# A nanobody against a Listeria DUF1433 domain-containing protein

Target sequence: MKHLENRALFNEQKEKVTLYLKHNIPDFKTVTFTNEEFNPIGISIDGYINTDKNLSFTAGKDVKIFSCSDELDKMFKEPRKGYDEILSGLKSYED

Starting nanobody (both chains are numbered sequentially): EVQLVESGGGLVQAGGSLRLSCVASGITVSRGIFAWYRQPPGNERDWVATIARRGTSYADSVKGRFTVSRDNAKNTLYLQMNSLEPEDTATYYCWDLKSSIWGQGTLVTVSS

Co-folded model of the target and the binder:
């Protein structure tokens, strides 16, 4: 049914978001997902890391786009790698 | 309250360029996810591009011709449109993911 298919799709995307966070944030410990939805840009997934709601983010499909709080942004190592680059091991993405 | 105000639309000949602006208030463009859409006359609203703090994404029909950007100091989003074609004729809207607010739109007409 649609609910099961959507849940599987969002779970797949949450795994991608987790890999992205783990790889790009040296102090990453945990992620908590707070929302997922379809919207005019496609899929968005909200959450925060390390049990701290001030370390919040919103990610698009396959983590091709990512926005976050100033506090979380400061925790990223540089240069940052996109999800496809992490999977392939080849490239980093800039703003 | 959240407001988005587009400007910069107008009449331009095919092959020309135009830069659209979207001035935001009540939200901070550096922290959000925003998109540009367009609605050709008599047609549905089509996605054009998305911009976030990290990353951008483009519809296949505009890749290589359009570029999204932002100026955080002016709290403004931009859509740079190059190599314009008559099929780019549309009303262009900016959209904020978090609030789901649309701007009022700005008309772009590309003549052959």
């Amino acid at each position: 049914m649609k609910h099961l298919e959507n849940r599987a799709l969002f779970n797949e995307q949450k795994e991608k978001v987790t890999l992205y966070l783990k790889h790009n944030i040296p102090d990453f410990k945990t992620v908590t997902f707070t929302n997922e939805e379809f919207n005019p840009i496609g899929i968005s997934i909200d959450g925060y890391i390390n049990t701290d709601k001030n370390l919040s983010f919103t990610a698009g499909k396959d983590v091709k786009i990512f926005s976050c709080s100033d506090e979380l942004d400061k925790m990223f190592k540089e240069p940052r790698k996109g999800y496809d680059e992490i999977l392939s091991g080849l490239k980093s993405y800039e703003d | 309250e959240v407001q988005l105000v587009e400007s910069g639309g107008g009449l331009v000949q095919a092959g020309g360029s135009l830069r659209l602006s979207c001035v935001a208030s009540g939200i901070t463009v550096s922290r959000g996810i925003f998109a540009w859409y367009r609605q050709p006359p008599g047609n549905e609203r089509d996605w054009v591009a998305t911009i976030a703090r990290r990353g951008t994404s483009y519809a296949d029909s505009v890749k290589g011709r359009f570029t999204v950007s932002r100026d955080n100091a002016k709290n403004t989003l931009y859509l740079q449109m190059n190599s314009l074609e008559p099929e780019d004729t549309a009303t262009y809207y900016c959209w904020d993911l978090k609030s789901s607010i649309w701007g009022q739109g700005t008309l772009v007409t590309v003549s052959s």

Every structure and effect here is a computed prediction, with no experimental confirmation.

## CDR1, CDR3 and the target's Ile41 and Ile65

How would binding shift with R31Y and I33R, given that binder Arg31 forms a salt bridge with target Asp70 and binder Ile33 rests on target Thr58, Ile65 and Ser67? It would likely weaken greatly, and no reliable pose emerges. Losing an ion pair and pushing a charge against Ile65 could each contribute.

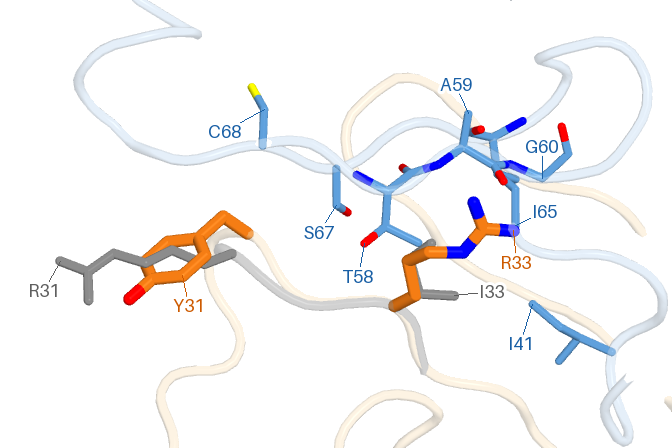
R31Y and I33R overlaid on the parent pose near target Thr58, Ile65 and Ser67, with old side chains gray, new ones orange and target residues blue. Throughout, dashed lines are the polar contacts of just the one model drawn; the text counts only contacts that most of the models share.

Binder Thr50 lies against target Ile41 and Ile65, and binder Leu97 against target Asn39 and Ile41. Could you tell me how binding shifts with T50S and L97K? The prediction drops steeply, leaving the pose uncertain. Both replacements may deprive Ile41 of nonpolar cover.

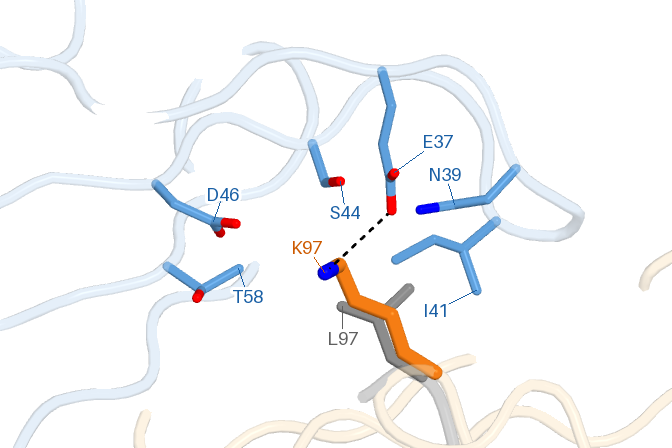
L97K near target Asn39, Ile41, Ser44 and Asp46.

Tighter or looser after A35T and W95L, where binder Ala35 grazes target Ile41 and binder Trp95 covers target Asn39, Pro40 and Ile41? Looser, by prediction. Thr35 still only grazes Ile41, while Leu95 keeps just Pro40, suggesting that this loop suits a broad ring.

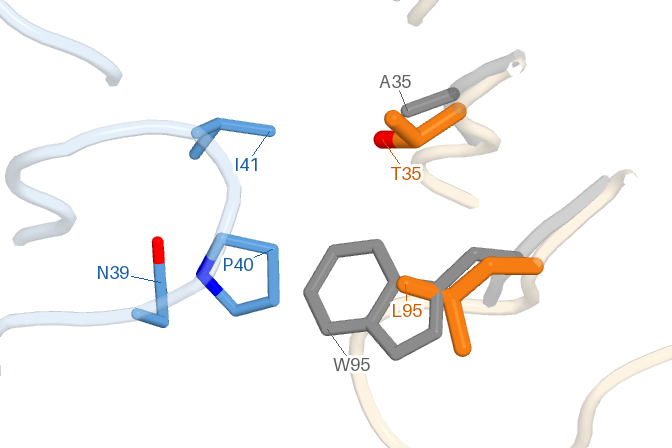
W95L and A35T beside target Asn39, Pro40 and Ile41.

## CDR2, CDR1 and the region around target Phe66

Binder Arg54 lies against target Phe66 and the like-charged Arg80 and pairs with target Asp73, while binder Thr56 skims target Lys64 and Ile65. Do R54D and T56D hurt? Yes, predicted binding suffers badly, with no dependable pose. Asp54 would plausibly repel Asp73 and cover little of Phe66.

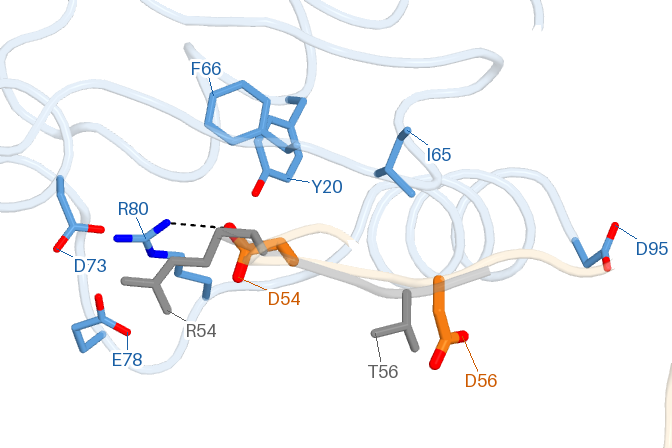
R54D and T56D near target Ile65, Phe66, Asp73 and Arg80.

Binder Gly32 makes a backbone hydrogen bond to target Ser67, and binder Ser57 brushes target Ile65. Could you let me know whether G32Y and S57D are likely to hurt? No, they should help, and this becomes the parent sequence. Tyr32 keeps the backbone bond, and Asp57 forms a salt bridge with target Lys64, a plausible source of the gain. Binder Arg31 trades target Asp70 for Ser56, Cys68 and Ser69, and binder Ile33 slips off target Ser67.

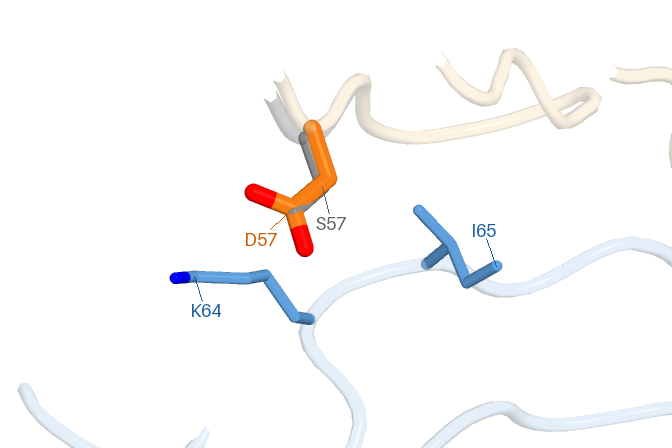
S57D beside target Lys64 and Ile65.

Are I33F and A52T favourable, with binder Ile33 on target Thr58 and Ile65 and binder Ala52 on target Ile65 and Phe66? No, they are predicted to be very unfavourable, and the pose is unresolved. Enlarging both may crowd Ile65.

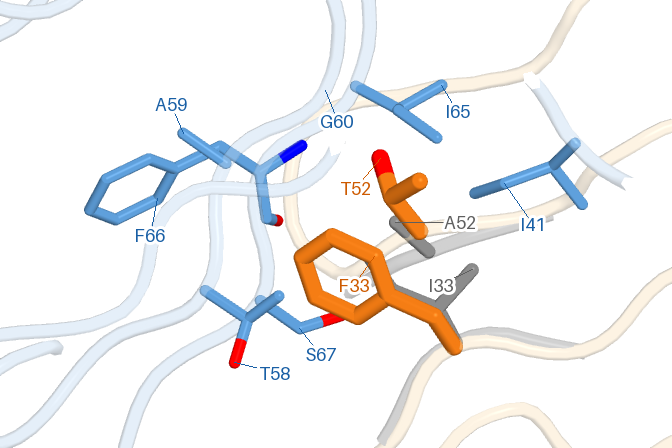
I33F and A52T overlaid on the parent pose near target Thr58, Ile65 and Phe66.

Binder Ile33 still touches target Thr58 and Ile65, while binder Arg54 contacts target Phe66 and Arg80 and pairs with Asp73 and Glu78. What would I33P and R54Y do to binding? It would probably strengthen, and both join the parent sequence. Pro33 adds contact with target Ser67, though binder Tyr32 loses its bond there. Tyr54 keeps the backbone bond to Phe66, lies against Phe66, Asp73 and Arg80, and hydrogen-bonds to Asp73. A neutral ring may suit this mixed-charge patch by avoiding repulsion from Arg80.

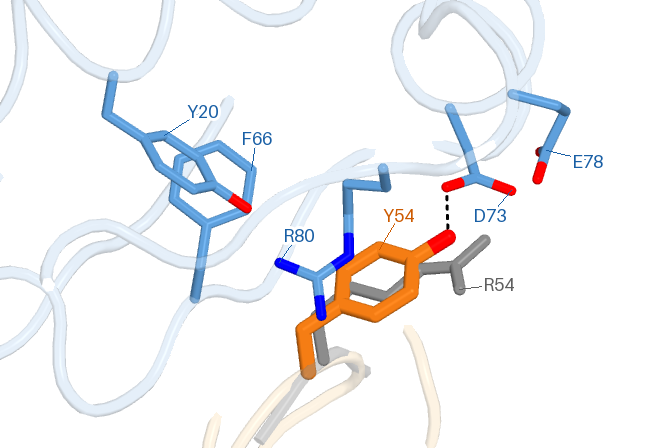
R54Y among target Phe66, Asp73, Glu78 and Arg80.

Binder Pro33 sits on target Thr58, Ile65 and Ser67, and binder Arg53 bonds to target Phe66, Ser67 and Cys68 and forms salt bridges with Asp70 and Asp73. How does binding move with P33F and R53Q? Downward, in the prediction. Phe33 reaches further, to target Ile41, Ala59 and Phe66. Gln53 hydrogen-bonds to Asp73 but loses both salt bridges and the Phe66 backbone bond, which may outweigh the added packing.

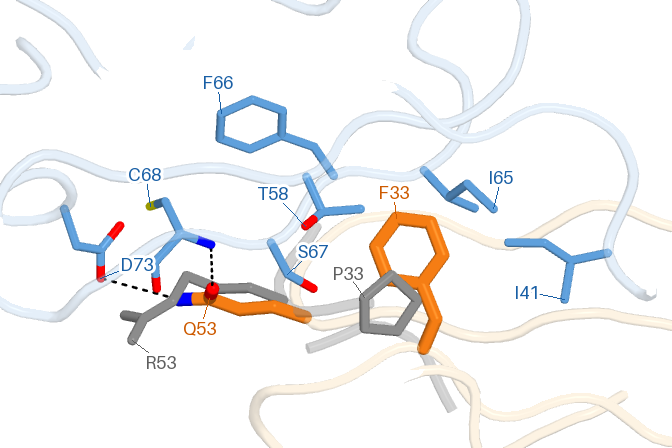
R53Q and P33F near target Ile41, Ile65, Phe66, Ser67 and Asp73.

Tighter or looser after Y32K and Y54S, when binder Tyr32 only brushes target Thr58 and Ser67 but binder Tyr54 engages target Phe66, Asp73 and Arg80? Much looser is the prediction, without a trustworthy pose. Serine is probably too small to replace the ring at 54.

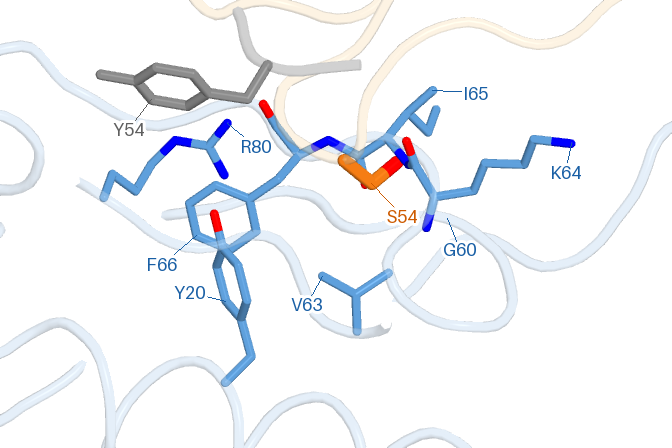
Y54S overlaid on the parent pose near target Ile65, Phe66 and Arg80.

Do T50G and R53E hurt, given that binder Thr50 touches target Ile65 and binder Arg53 pairs with target Asp70 and Asp73? Yes, severely by prediction, and no clear pose remains. Glutamate would likely repel those aspartates, and glycine offers Ile65 no side chain.

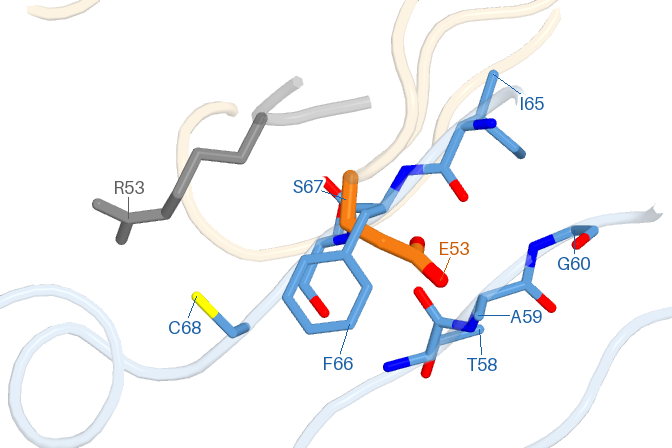
R53E overlaid on the parent pose near target Phe66, Ser67 and Cys68.

Binder Ser30 skims target Ser67 and Cys68, and binder Tyr54 hydrogen-bonds to target Asp73 beside Phe66 and Arg80. Are S30G and Y54W likely to harm the interaction? Yes, probably a great deal, and the binder's placement becomes doubtful. Tryptophan is bulkier and lacks the hydroxyl, though glycine may also loosen CDR1.

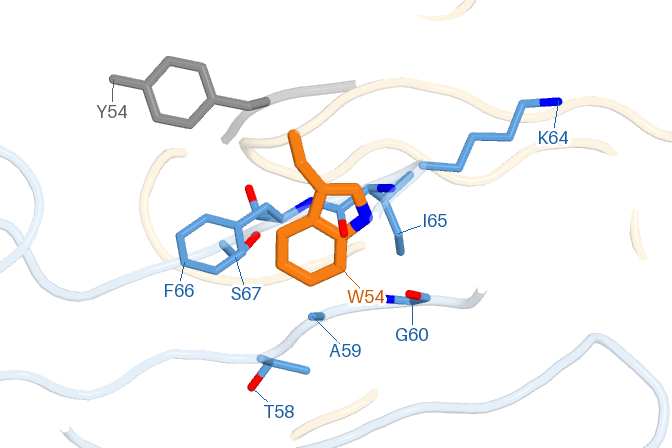
Y54W overlaid on the parent pose near target Lys64, Ile65 and Phe66.

Could you say whether R31S and G55Y are favourable, where binder Arg31 reaches target Ser56, Cys68 and Ser69 and binder Gly55 grazes target Lys64 and Ile65? No, they look strongly unfavourable in the model, which settles on no pose. Serine may lack the reach, and tyrosine may strain the CDR2 turn.

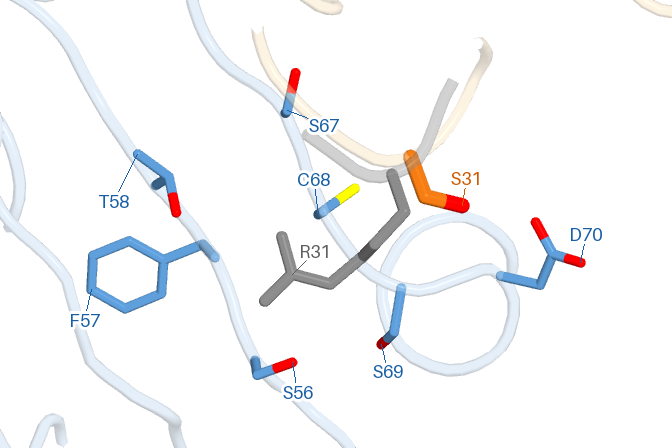
R31S overlaid on the parent pose near target Ser56, Cys68 and Ser69.

## The three loops and the target's polar contacts

How would binding change with D57N and L97G, given binder Asp57's salt bridge to target Lys64 and binder Leu97's light contact with target Ile41 and Ser44? It would likely weaken sharply, with no credible pose. Asparagine cannot supply the charge, and glycine may make CDR3 too flexible.

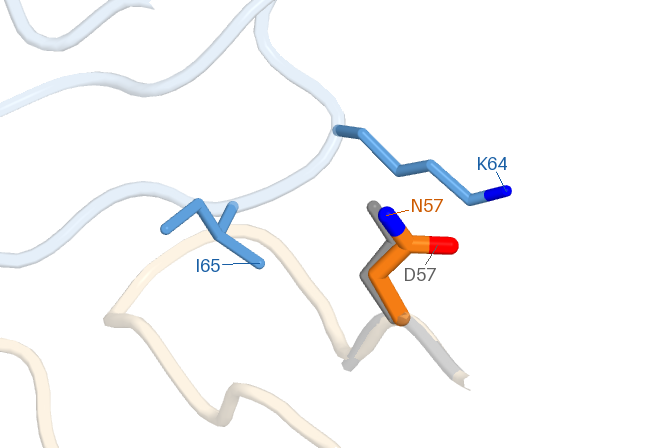
D57N overlaid on the parent pose beside target Lys64 and Ile65.

Binder Arg53 pairs with target Asp70 and Asp73, and binder Lys98 with target Asp46. Can you tell me which way R53T and K98R move binding? Far downward in the prediction, with the pose in doubt. K98R preserves its charge, so the short, neutral Thr53 is the likelier cause.

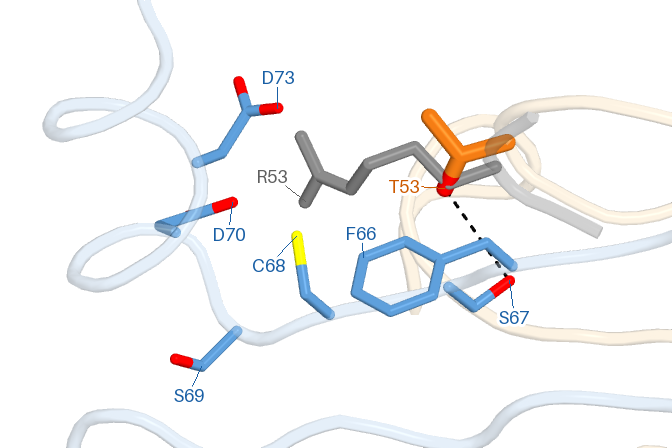
R53T near target Ser67, Cys68, Asp70 and Asp73.

Tighter or looser after T50Y and K98R, with binder Thr50 against target Ile65 and binder Lys98 paired with target Asp46? Predicted to be far looser, with no firm pose. Tyrosine may not fit beside Ile65, but K98R, never tested alone, could share the blame.

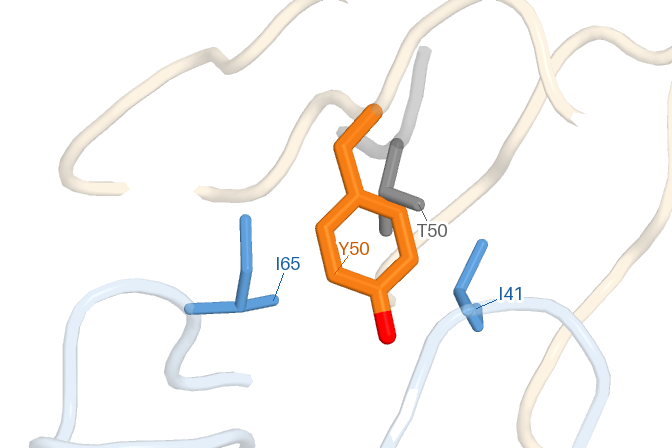
T50Y beside target Ile41 and Ile65.

Do R53D and G55F hurt, given binder Arg53's salt bridges to target Asp70 and Asp73 and binder Gly55's slight contact with target Lys64 and Ile65? Yes, predicted binding falls heavily and the pose is unclear. Charge reversal and a bulky ring in the turn are both plausible causes.

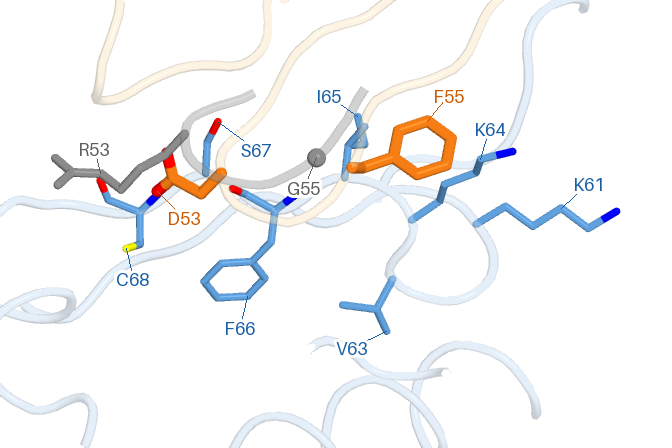
R53D and G55F overlaid on the parent pose near target Lys64, Ile65, Phe66 and Ser67.

Binder Thr50 rests on target Ile65, and binder Tyr54 on target Phe66, Asp73 and Arg80. Would you expect T50S and Y54W to hurt? Yes, substantially, and no convincing pose is predicted. Both replacements appeared in earlier large losses, so the lost methyl group or the larger ring could be responsible.

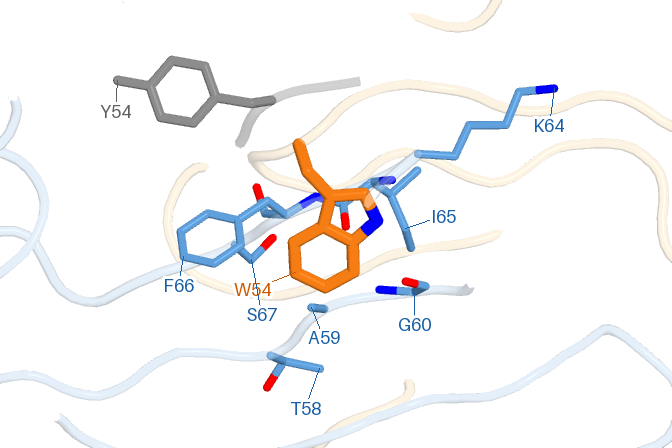
Y54W overlaid on the parent pose near target Ile65, Phe66 and Ser67.

Are T28S and L97H favourable, when binder Thr28 has no lasting target contact and binder Leu97 only grazes target Ile41 and Ser44? Yes, by prediction, and both enter the parent sequence. Ser28 stays clear of the target, while His97 hydrogen-bonds to target Ser44 and lies against Thr58, so its polar ring probably explains the gain. Binder Pro33, Tyr37 and Trp95 also gain contact with target Ile41, Pro40 and Asn39, respectively.

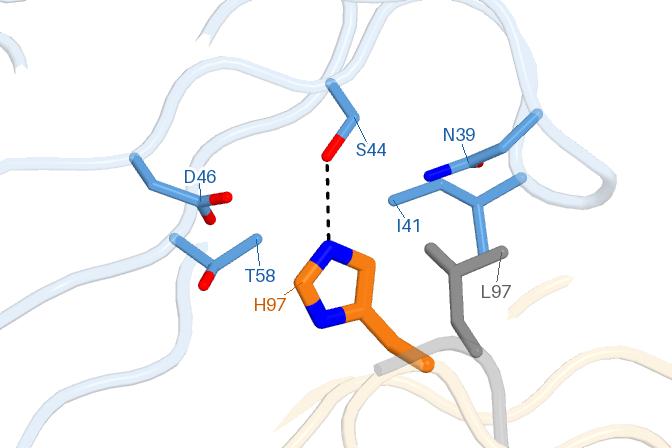
L97H near target Ile41, Ser44 and Thr58.

Binder Arg31 hydrogen-bonds to target Ser56 and touches Cys68 and Ser69, while binder Tyr54 hydrogen-bonds to target Asp73 and Arg80. How would binding shift with R31Y and Y54R? It would likely weaken greatly. Tyr31 exchanges those contacts for target Ser67 and Asp70, and binder His97 leaves target Thr58. Arg54 pairs with target Asp73 and Glu78 but again faces Arg80, so repulsion may add to the cost of losing Arg31.

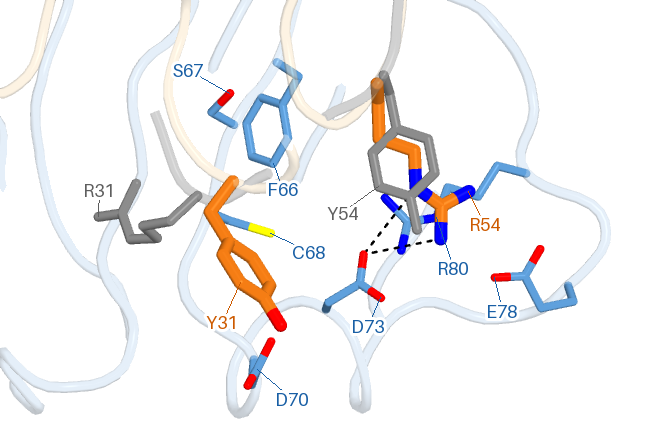
Y54R and R31Y near target Phe66, Ser67, Asp70, Asp73 and Arg80.

## The whole interface

The best design carries T28S, G32Y, I33P, R54Y, S57D and L97H. It has a confidently modelled interface and is predicted to bind far better than the starting nanobody.

Its sequence: EVQLVESGGGLVQAGGSLRLSCVASGISVSRYPFAWYRQPPGNERDWVATIARYGTDYADSVKGRFTVSRDNAKNTLYLQMNSLEPEDTATYYCWDHKSSIWGQGTLVTVSS

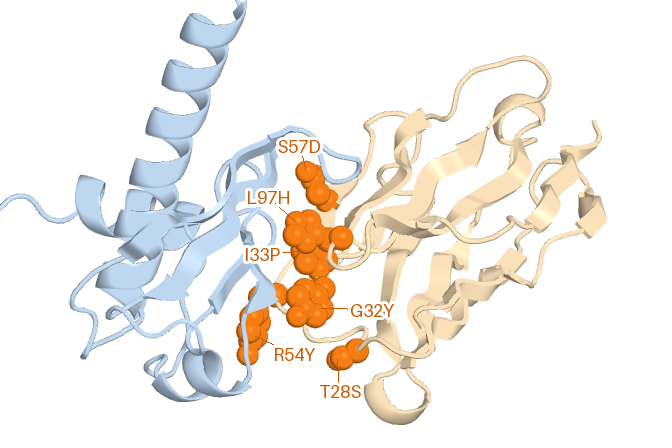
The final complex, with the target pale blue, the binder pale orange and side chains that differ from the start as orange spheres.

Because replacements came in pairs, each position's preference is an inference. The predictions favor matched charges in CDR2: binder Arg53 against target Asp70 and Asp73, and binder Asp57 against target Lys64. They favor binder Tyr54, whose ring covers target Phe66 and whose hydroxyl can bond to Asp73 and Arg80.

Around target Ile41 and Ile65, they favor compact binder side chains: Pro33, Thr50 and Ala52. The binder's aromatic Tyr37, Trp95 and Trp102 cover target Pro40. For polar contacts, they favor the binder's long Arg31 toward target Ser56 and its His97 toward target Ser44.

In the binder, the predictions argue against replacing Arg31 or Arg53, resizing Thr50 or Tyr54, shrinking Trp95, adding bulk at 33 or 55, and placing acids opposite the target's Asp70 and Asp73.